The target was the arsenical resistance operon repressor from Bacillota, or possibly one domain of it.

Target sequence: MINPEIIARALGDPIRYNIMKILARSESGCCALPGSEGSRPGLCNCELMAELGMIQSRVSYHMKELTEAGLVTEEPQGRWKFYSINSKTLQQFVQQLYQDLMLE

Starting nanobody binder, numbered sequentially along its chain: QVQLVESGGGLVQAGGSLRLSCAASGSISSILEMGWYRQAPGKERELVAAINSKGEIDYADSVKGRFTISRDNAKNTVYLQMNSLKPEDTAVYYCNFGLVSRVGGRYYFYDYWGKGTPVTVSS

Modelled complex:
Amino acid sequence: MINPEIIARALGDPIRYNIMKILARSESGCCALPGSEGSRPGLCNCELMAELGMIQSRVSYHMKELTEAGLVTEEPQGRWKFYSINSKTLQQFVQQLYQDLMLE
Amino acid sequence: QVQLVESGGGLVQAGGSLRLSCAASGSISSILEMGWYRQAPGKERELVAAINSKGEIDYADSVKGRFTISRDNAKNTVYLQMNSLKPEDTAVYYCNFGLVSRVGGRYYFYDYWGKGTPVTVSS
């Protein structure tokens, strides 16, 4: 069961909404880190730092808000963290809004 | 290849000050972030202060108001001014440069660390 208020609060920030858009369009944007073998789904925290022009702690703050809301999955690999959209949670959130607001 | 040279550590009485410097040499691509970390014996390495190319700064809560990070982009150098030092600040201090390059639409991240400079604050 999703909590739509928690999801709405997480998305209701311009920076976090932009992060979701970056993740959505970055399907093939692999981070080629030194010592990394092959491609990996999602974006690493270093790519988000570069795309947003933000220091690591500020990126980590926003990603924590998104992961705690269930909107993003975090996959650690060694010292790196990779992030992907949680499509199931988003689909459930949209469906819940339709039901709660009597759309359709 | 990038080399980091730290300086400015040492022994100081509580309440004293030290200024750490870290200069980067070699082939420097775009700097994503620079910072200072510390590791006390038996503890994990922790962030002390970080600064990015746009001038955003973050400090650990334990050093806010006492430490100041700054940079000289022309010299690829980062500084840490440490005031009002406490025995709890005793640690080996490491500088870090996180570099990024973008080739063919791909990001390449390079993480460089200094050898560390010991700081001891006596009571």

All structures and binding outcomes here were predicted by computer, and none was checked by experiment.

The first variant changed the binder's Asp111 to Asn in CDR3. The aspartate had rested against the target's Arg79 and formed a salt bridge with it. This edit was predicted to weaken binding. Asn111 made no lasting contact, and the binder's Phe109 lost touch with the target's Leu33. Asparagine is nearly the same shape as aspartate but neutral, so the missing charge was the likely cause.

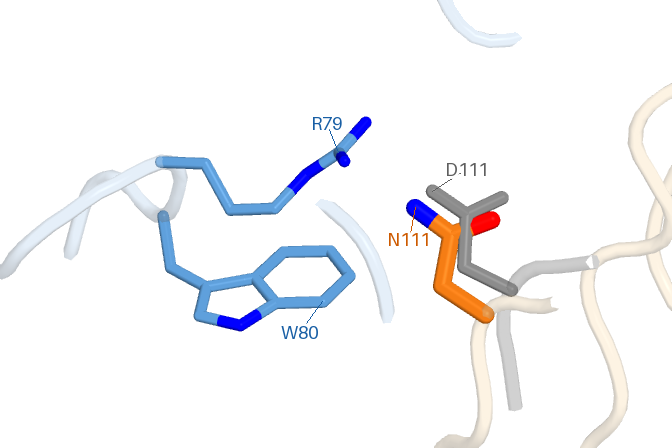
Asp111 to Asn near the target's Arg79 and Trp80, with the old side chain in gray, the new one in orange and target residues in blue. Each close-up shows one of several predicted models, with close polar atoms joined by dashes; the discussion ignores those that don't recur across predictions.

Again from the starting design, a variant changed Arg102 to Thr in CDR3, where the arginine had only grazed the target's Glu51. The edit was predicted to be harmless, though no gain, and was not kept. Thr102 had no persistent contact, the binder's Tyr107 lost its backbone hydrogen bond to the target's Ala32, and Phe109 again left Leu33. Apparently these contacts contributed little.

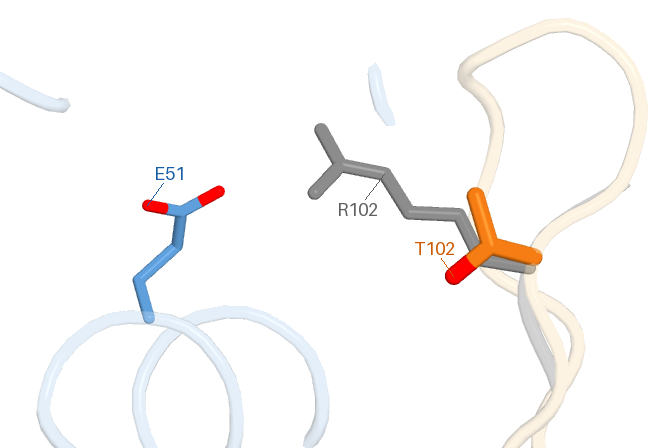
Arg102 to Thr, with the target's Glu51.

Next came Phe109 to Trp, at a CDR3 position whose ring had nestled against the target's Leu33 and Cys46. The modelled interface deteriorated sharply. The binder could no longer be placed reliably, so there were no new contacts to read. Perhaps this hydrophobic site could not accommodate tryptophan's larger double ring.

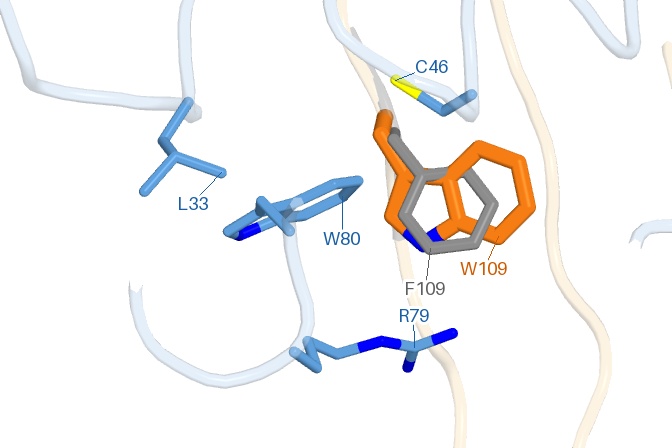
Phe109 to Trp, with the target's Leu33, Cys46, Arg79 and Trp80.

Another variant paired Ile57 to Val in CDR2 with Phe109 to Ser. Ile57 had brushed the target's Ile55, while Phe109 had lain against Leu33 and Cys46. Together the edits were predicted to diminish binding greatly, and no trustworthy arrangement emerged. A small, polar serine would give up the ring's hydrophobic packing, making it the likelier culprit, but the valine was not tested separately.

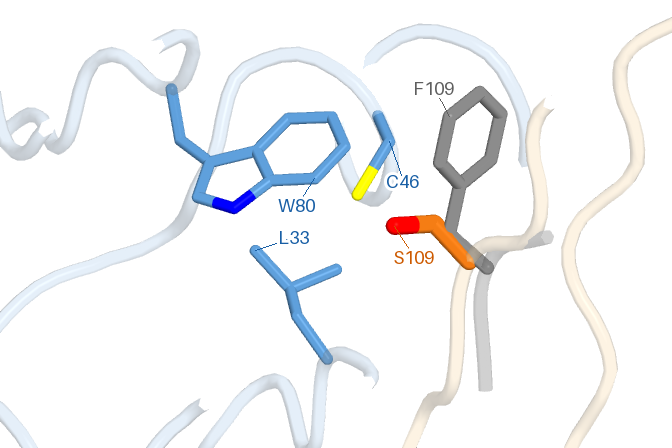
Phe109 to Ser, with the variant laid onto the earlier design's pose beside the target's Leu33, Cys46 and Trp80.

In CDR1, the binder's Leu32 sat against Met49 and Ala50 on a target helix. Changing Leu32 to Val was predicted to be very harmful, leaving the binder's position uncertain. Valine is also hydrophobic, but it is shorter and branches closer to the backbone, so it may have been unable to reach the same surface.

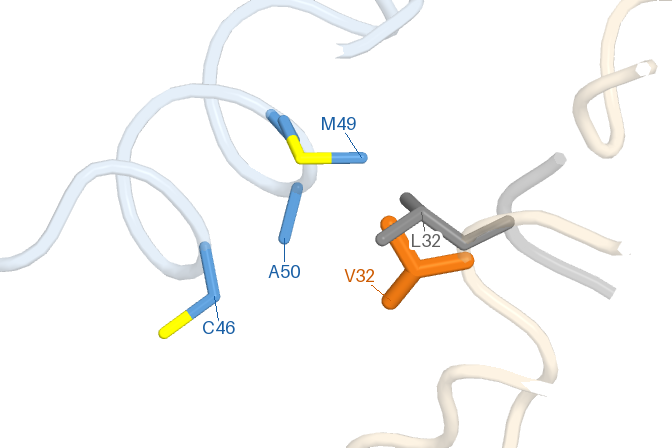
Leu32 to Val, with the target's Cys46, Met49 and Ala50.

The following variant combined Asn52 to Thr in CDR2 with Tyr108 to Thr in CDR3. Asn52 had hydrogen-bonded to the backbone of the target's Gly53, and Tyr108 had covered the target's Ala32. Predicted binding weakened severely, and the model offered no dependable complex. Threonine might have been too short for the hydrogen bond, too small to replace the ring, or both.

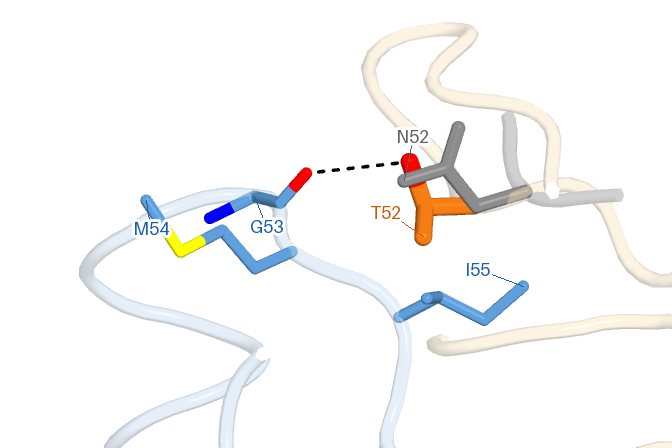
Asn52 to Thr, with the target's Gly53, Met54 and Ile55.

Glu56 to Tyr altered a CDR2 residue that had leaned on the target's Ile55, hydrogen-bonded to its backbone and formed a salt bridge with Arg58. The edit was predicted to diminish binding. How the variant docked was unclear, but a neutral ring cannot form a salt bridge and would probably struggle to match glutamate's hydrogen-bond geometry.

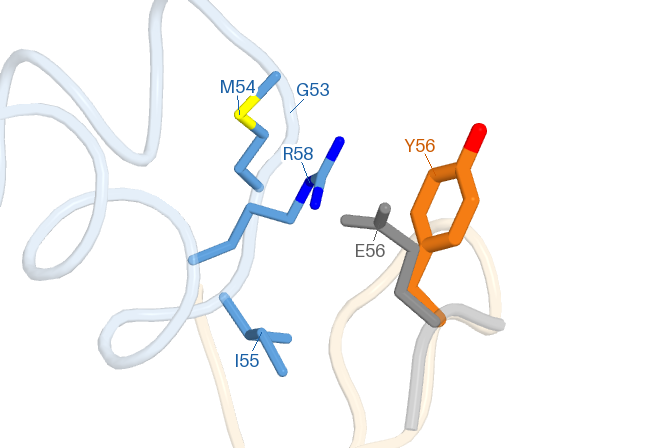
Glu56 to Tyr, with the target's Gly53, Met54, Ile55 and Arg58.

Back in CDR3, Arg106 to Gly removed a side chain that had lightly touched the target's Cys30 and Ala32. The modelled interface deteriorated. Gly106 held no contact, and the binder's Tyr107 lost its backbone hydrogen bond to Ala32. That bond had vanished without penalty in the Thr102 variant, so the contacts did not explain the result well. Glycine may have made the loop too flexible.

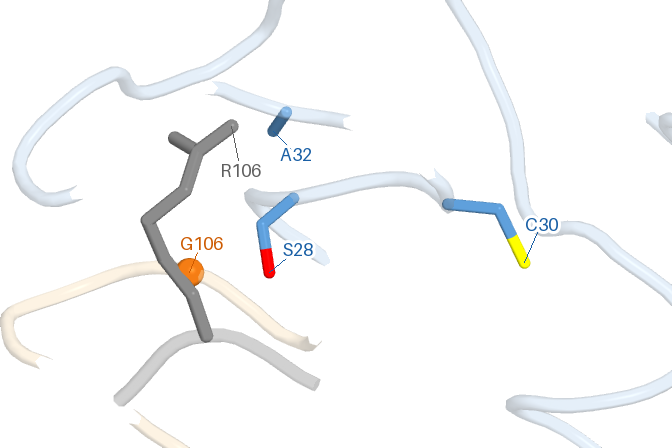
Arg106 to Gly, with the target's Ser28, Cys30 and Ala32.

Lys54 to Tyr in CDR2 was then tried with Tyr107 to Arg in CDR3. Lys54 had rested on the target's Gly53. Tyr107 had lain across the target's Glu47, Ala50 and Glu51, hydrogen-bonding to Glu51 and, backbone to backbone, to Ala32. The pair was predicted to strengthen binding, and both edits entered the best design so far.

Tyr54 stayed on Gly53, while Arg107 lay against Glu47 and Ala50 and formed salt bridges with Glu47 and Glu51. Elsewhere, the binder's Asn96 gained a hydrogen bond to the target's Arg79, and Asp111 reached the target's Trp80. A positive charge beside these glutamates was a plausible source of the gain, although neither edit was tested alone.

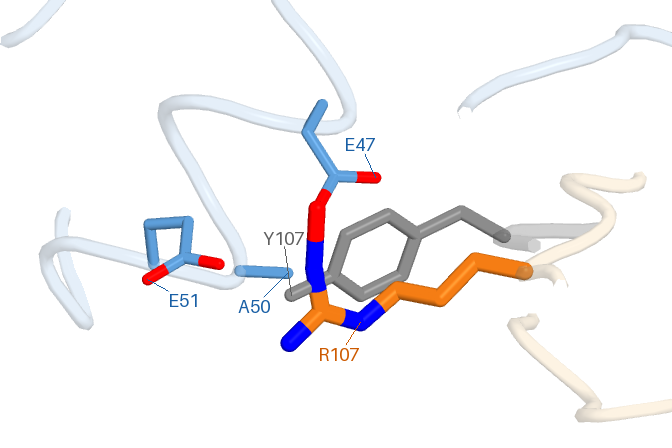
Tyr107 to Arg, with the target's Glu47, Ala50 and Glu51.

On this new background, a variant made Leu32 to Tyr and the reversal Arg107 to Tyr. The leucine had contacted the target's Met49 and Ala50, and the arginine had bridged Glu47 and Glu51. This combination was predicted to weaken binding drastically, with no reliable placement of the binder. The reversal removed the charge pairing, but the starting design had docked with Tyr107, so crowding by the bulky Tyr32 may also have contributed.

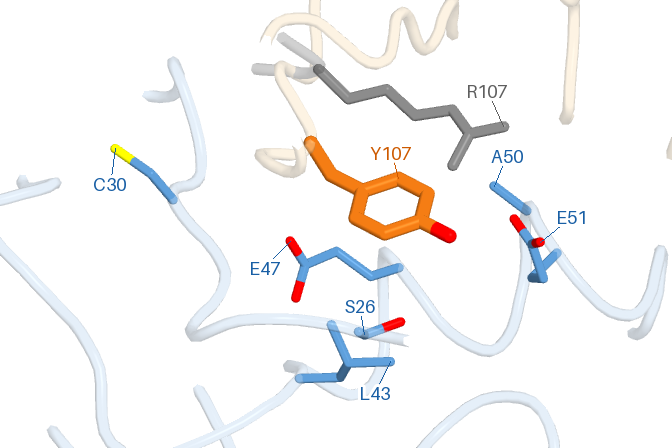
Arg107 to Tyr, with the target's Ser26, Cys30, Leu43, Glu47, Ala50 and Glu51.

Glu56 to Tyr was also tried on the best design so far, where the glutamate still engaged the target's Ile55 and Arg58. Once again it was predicted to be harmful. This time the contacts could be read: Tyr56 only skimmed Gly53 and Ile55, without the hydrogen bond or salt bridge. The binder's framework residues Tyr37 and Trp113 picked up contacts with the target's Arg79, but these apparently could not make up for the loss.

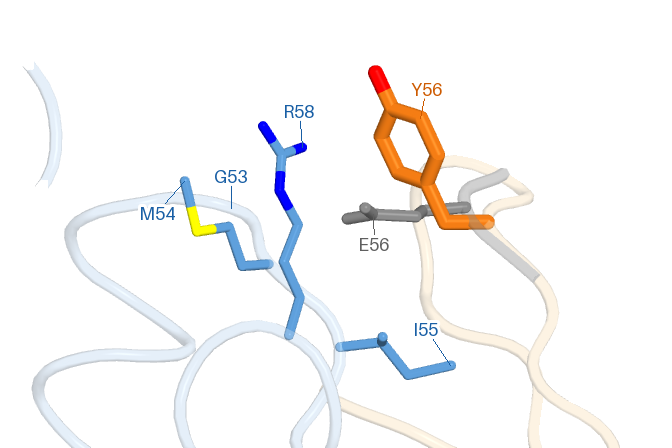
Glu56 to Tyr, with the target's Gly53, Met54, Ile55 and Arg58.

Gly98 to Leu added a side chain at a CDR3 position that had made no consistent contact with the target. The edit was predicted to boost binding and was carried into the best design so far. Leu98 settled against the target's Met49 and Trp80, probably covering hydrophobic surface that glycine had left unused. The binder's Tyr37 also hydrogen-bonded to the target's Arg79, and Trp113 pressed against that arginine. Asp111 stopped packing against Arg79 but kept its salt bridge.

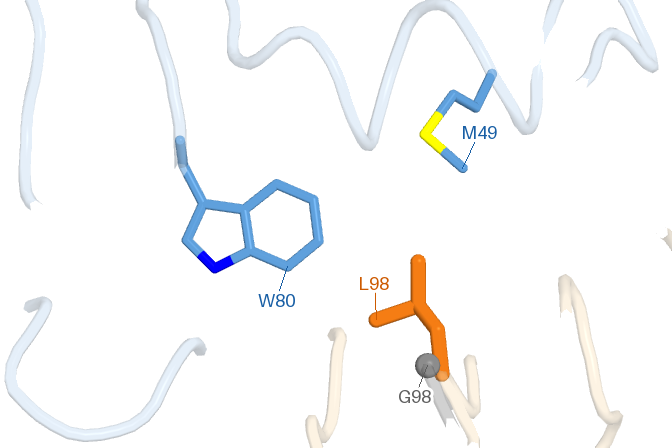
Gly98 to Leu, with the target's Met49 and Trp80.

With Leu98 in place, a variant changed Asp111 to Thr. The aspartate had paired with the target's Arg79 and touched Trp80. The modelled interface deteriorated. Thr111 contacted both residues, and the binder's Leu98 and Phe109 reached the target's Cys46 and Cys44, respectively. However, the salt bridge was gone, as were the contacts from Tyr37, Asn96 and Trp113 to Arg79. As with Asn111, charge seemed to matter, perhaps because it held the arginine where other binder residues could meet it.

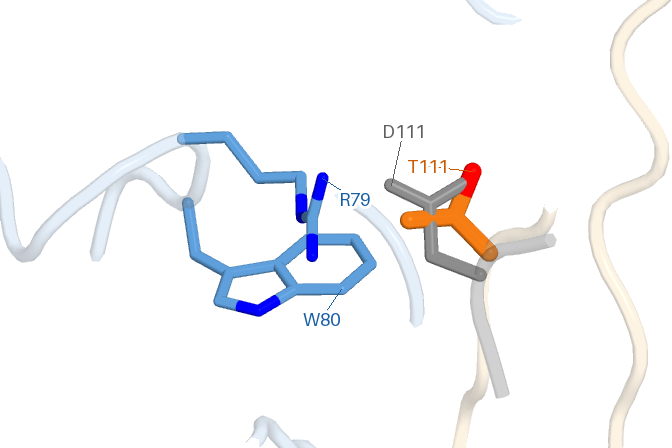
Asp111 to Thr, with the target's Arg79 and Trp80.

Leu32 to Met was next combined with Arg107 to Lys. Leu32 had sat on the target's Met49 and Ala50, while Arg107 had touched Ala50 and paired with Glu47 and Glu51. These edits were predicted to diminish binding. Met32 kept the leucine's partners, and Lys107 retained Ala50 and the Glu47 salt bridge but missed Glu51. The binder's Tyr37 also lost its bond to Arg79. Arginine's broad charged group may span the glutamates better than lysine's compact tip, though methionine could have shared the blame.

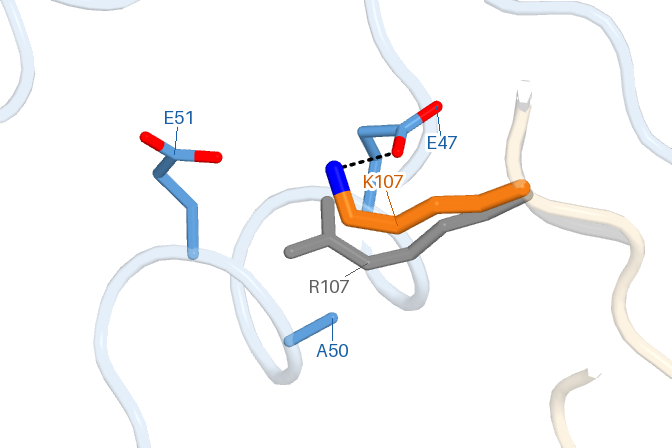
Arg107 to Lys, with the target's Glu47, Ala50 and Glu51.

A further variant joined Asp58 to Gly in CDR2 with Asn96 to Pro in CDR3. The old residues had hydrogen-bonded to the target's Ser57 and Arg79, respectively. The pair was predicted to be very harmful. The binder shifted, leaving Gly58 just touching the target's Tyr61 and Pro96 just touching the target's Arg58. The binder's Tyr37 lost Arg79, its Ala50 left the target's Ile55, and Arg107 no longer lay against Glu47. Both edits removed hydrogen-bonding side chains, and proline may also have distorted the base of CDR3.

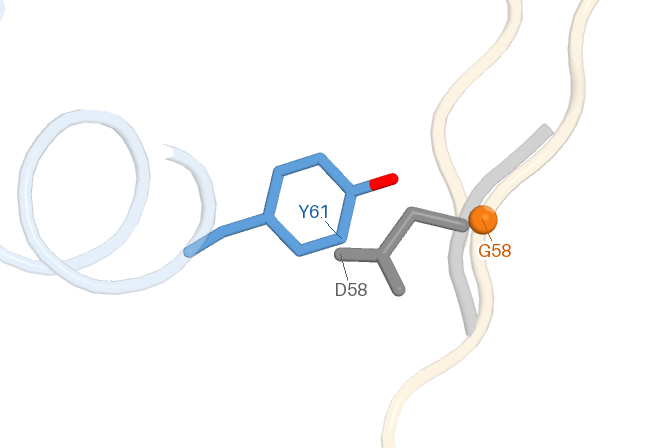
Asp58 to Gly, with the old binder laid onto the new pose beside the target's Tyr61.

Asp58 to Gly was also paired with Arg106 to His. Asp58 had bonded to the target's Ser57, and Arg106 had grazed Cys30. Predicted binding weakened. Gly58 only brushed the target's Ile55, and His106 found no stable partner. The binder's Asn52 gained contact with Ile55, Tyr54 bonded to the backbone of the target's Ala50, and Asp111 moved against Arg79. Meanwhile, Tyr37 and Asn96 lost their bonds to Arg79, and the binder's Ala50 left Ile55. The lost hydrogen bonds may have outweighed the gains, but neither edit could be singled out.

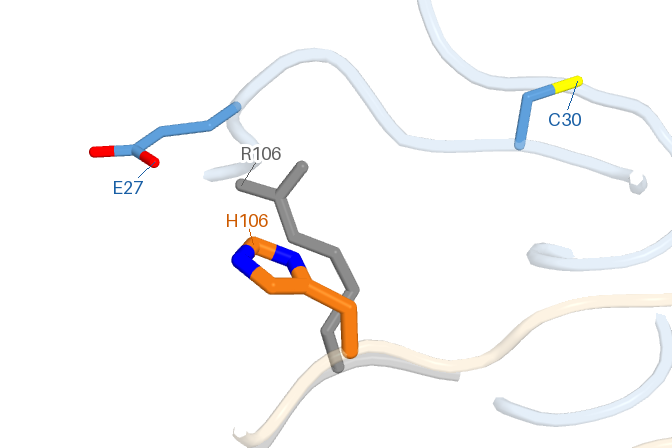
Arg106 to His, with the target's Glu27 and Cys30.

Asp58 to Asn replaced the acid that had hydrogen-bonded to the target's Ser57 with an amide. The edit was predicted to leave binding about the same and was not kept. Asn58 preserved the bond and rested against Ser57, while the binder's Phe109 lost a contact with the target's Cys31. Hydrogen bonding seemed to matter more than charge here, unlike at position 111, where the partner was an arginine.

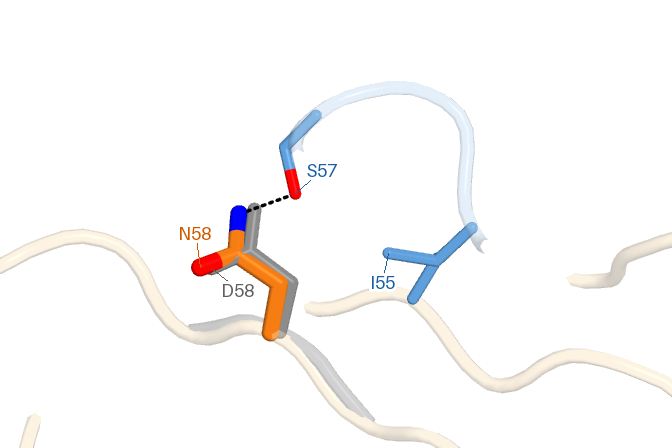
Asp58 to Asn, with the target's Ile55 and Ser57.

The best design overall carried Lys54 to Tyr, Gly98 to Leu and Tyr107 to Arg. It was predicted to bind far better than the starting design, although confidence in its modelled interface was only moderate.

Final binder sequence: QVQLVESGGGLVQAGGSLRLSCAASGSISSILEMGWYRQAPGKERELVAAINSYGEIDYADSVKGRFTISRDNAKNTVYLQMNSLKPEDTAVYYCNFLLVSRVGGRRYFYDYWGKGTPVTVSS

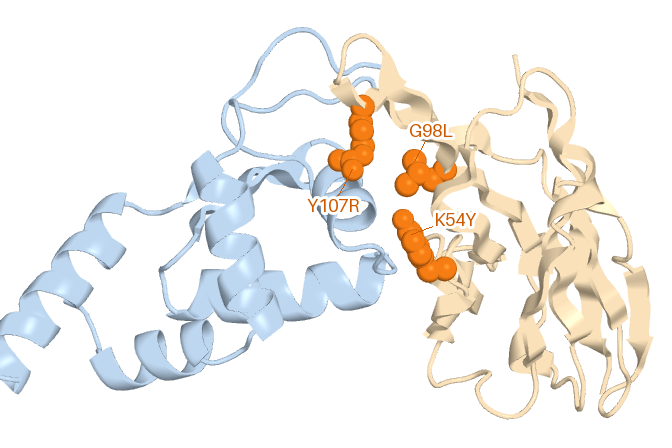
The whole final complex, with the target in pale blue, the binder in pale orange and side chains that differ from the start as orange spheres.

For this target, the predictions favored well-fitted hydrophobic side chains flanked by complementary charges. The hydrophobic contacts came from the binder's Leu32 on the target's Met49 and Ala50, Leu98 on Met49 and Trp80, and Phe109 on Cys31, Leu33, Cys46, Glu47 and Ala50. The preferred charges were glutamate at binder position 56 for the target's Arg58, aspartate at 111 for Arg79 and, on evidence from paired edits, arginine at 107 for Glu47 and Glu51. Position 58 accepted either aspartate or asparagine as a hydrogen-bond partner for Ser57. The binder's Glu33 and Asn52 bonded to the target's backbone, and Tyr37, Asn96 and Trp113 gathered around Arg79, though their individual importance was not isolated.

The predictions argued against neutralizing binder position 56 or 111, shortening Leu32, enlarging Phe109 or putting glycine at 106. With less certainty, because other edits accompanied them, they also disfavored tyrosine at 32, glycine at 58, proline at 96, lysine at 107 and serine at 109.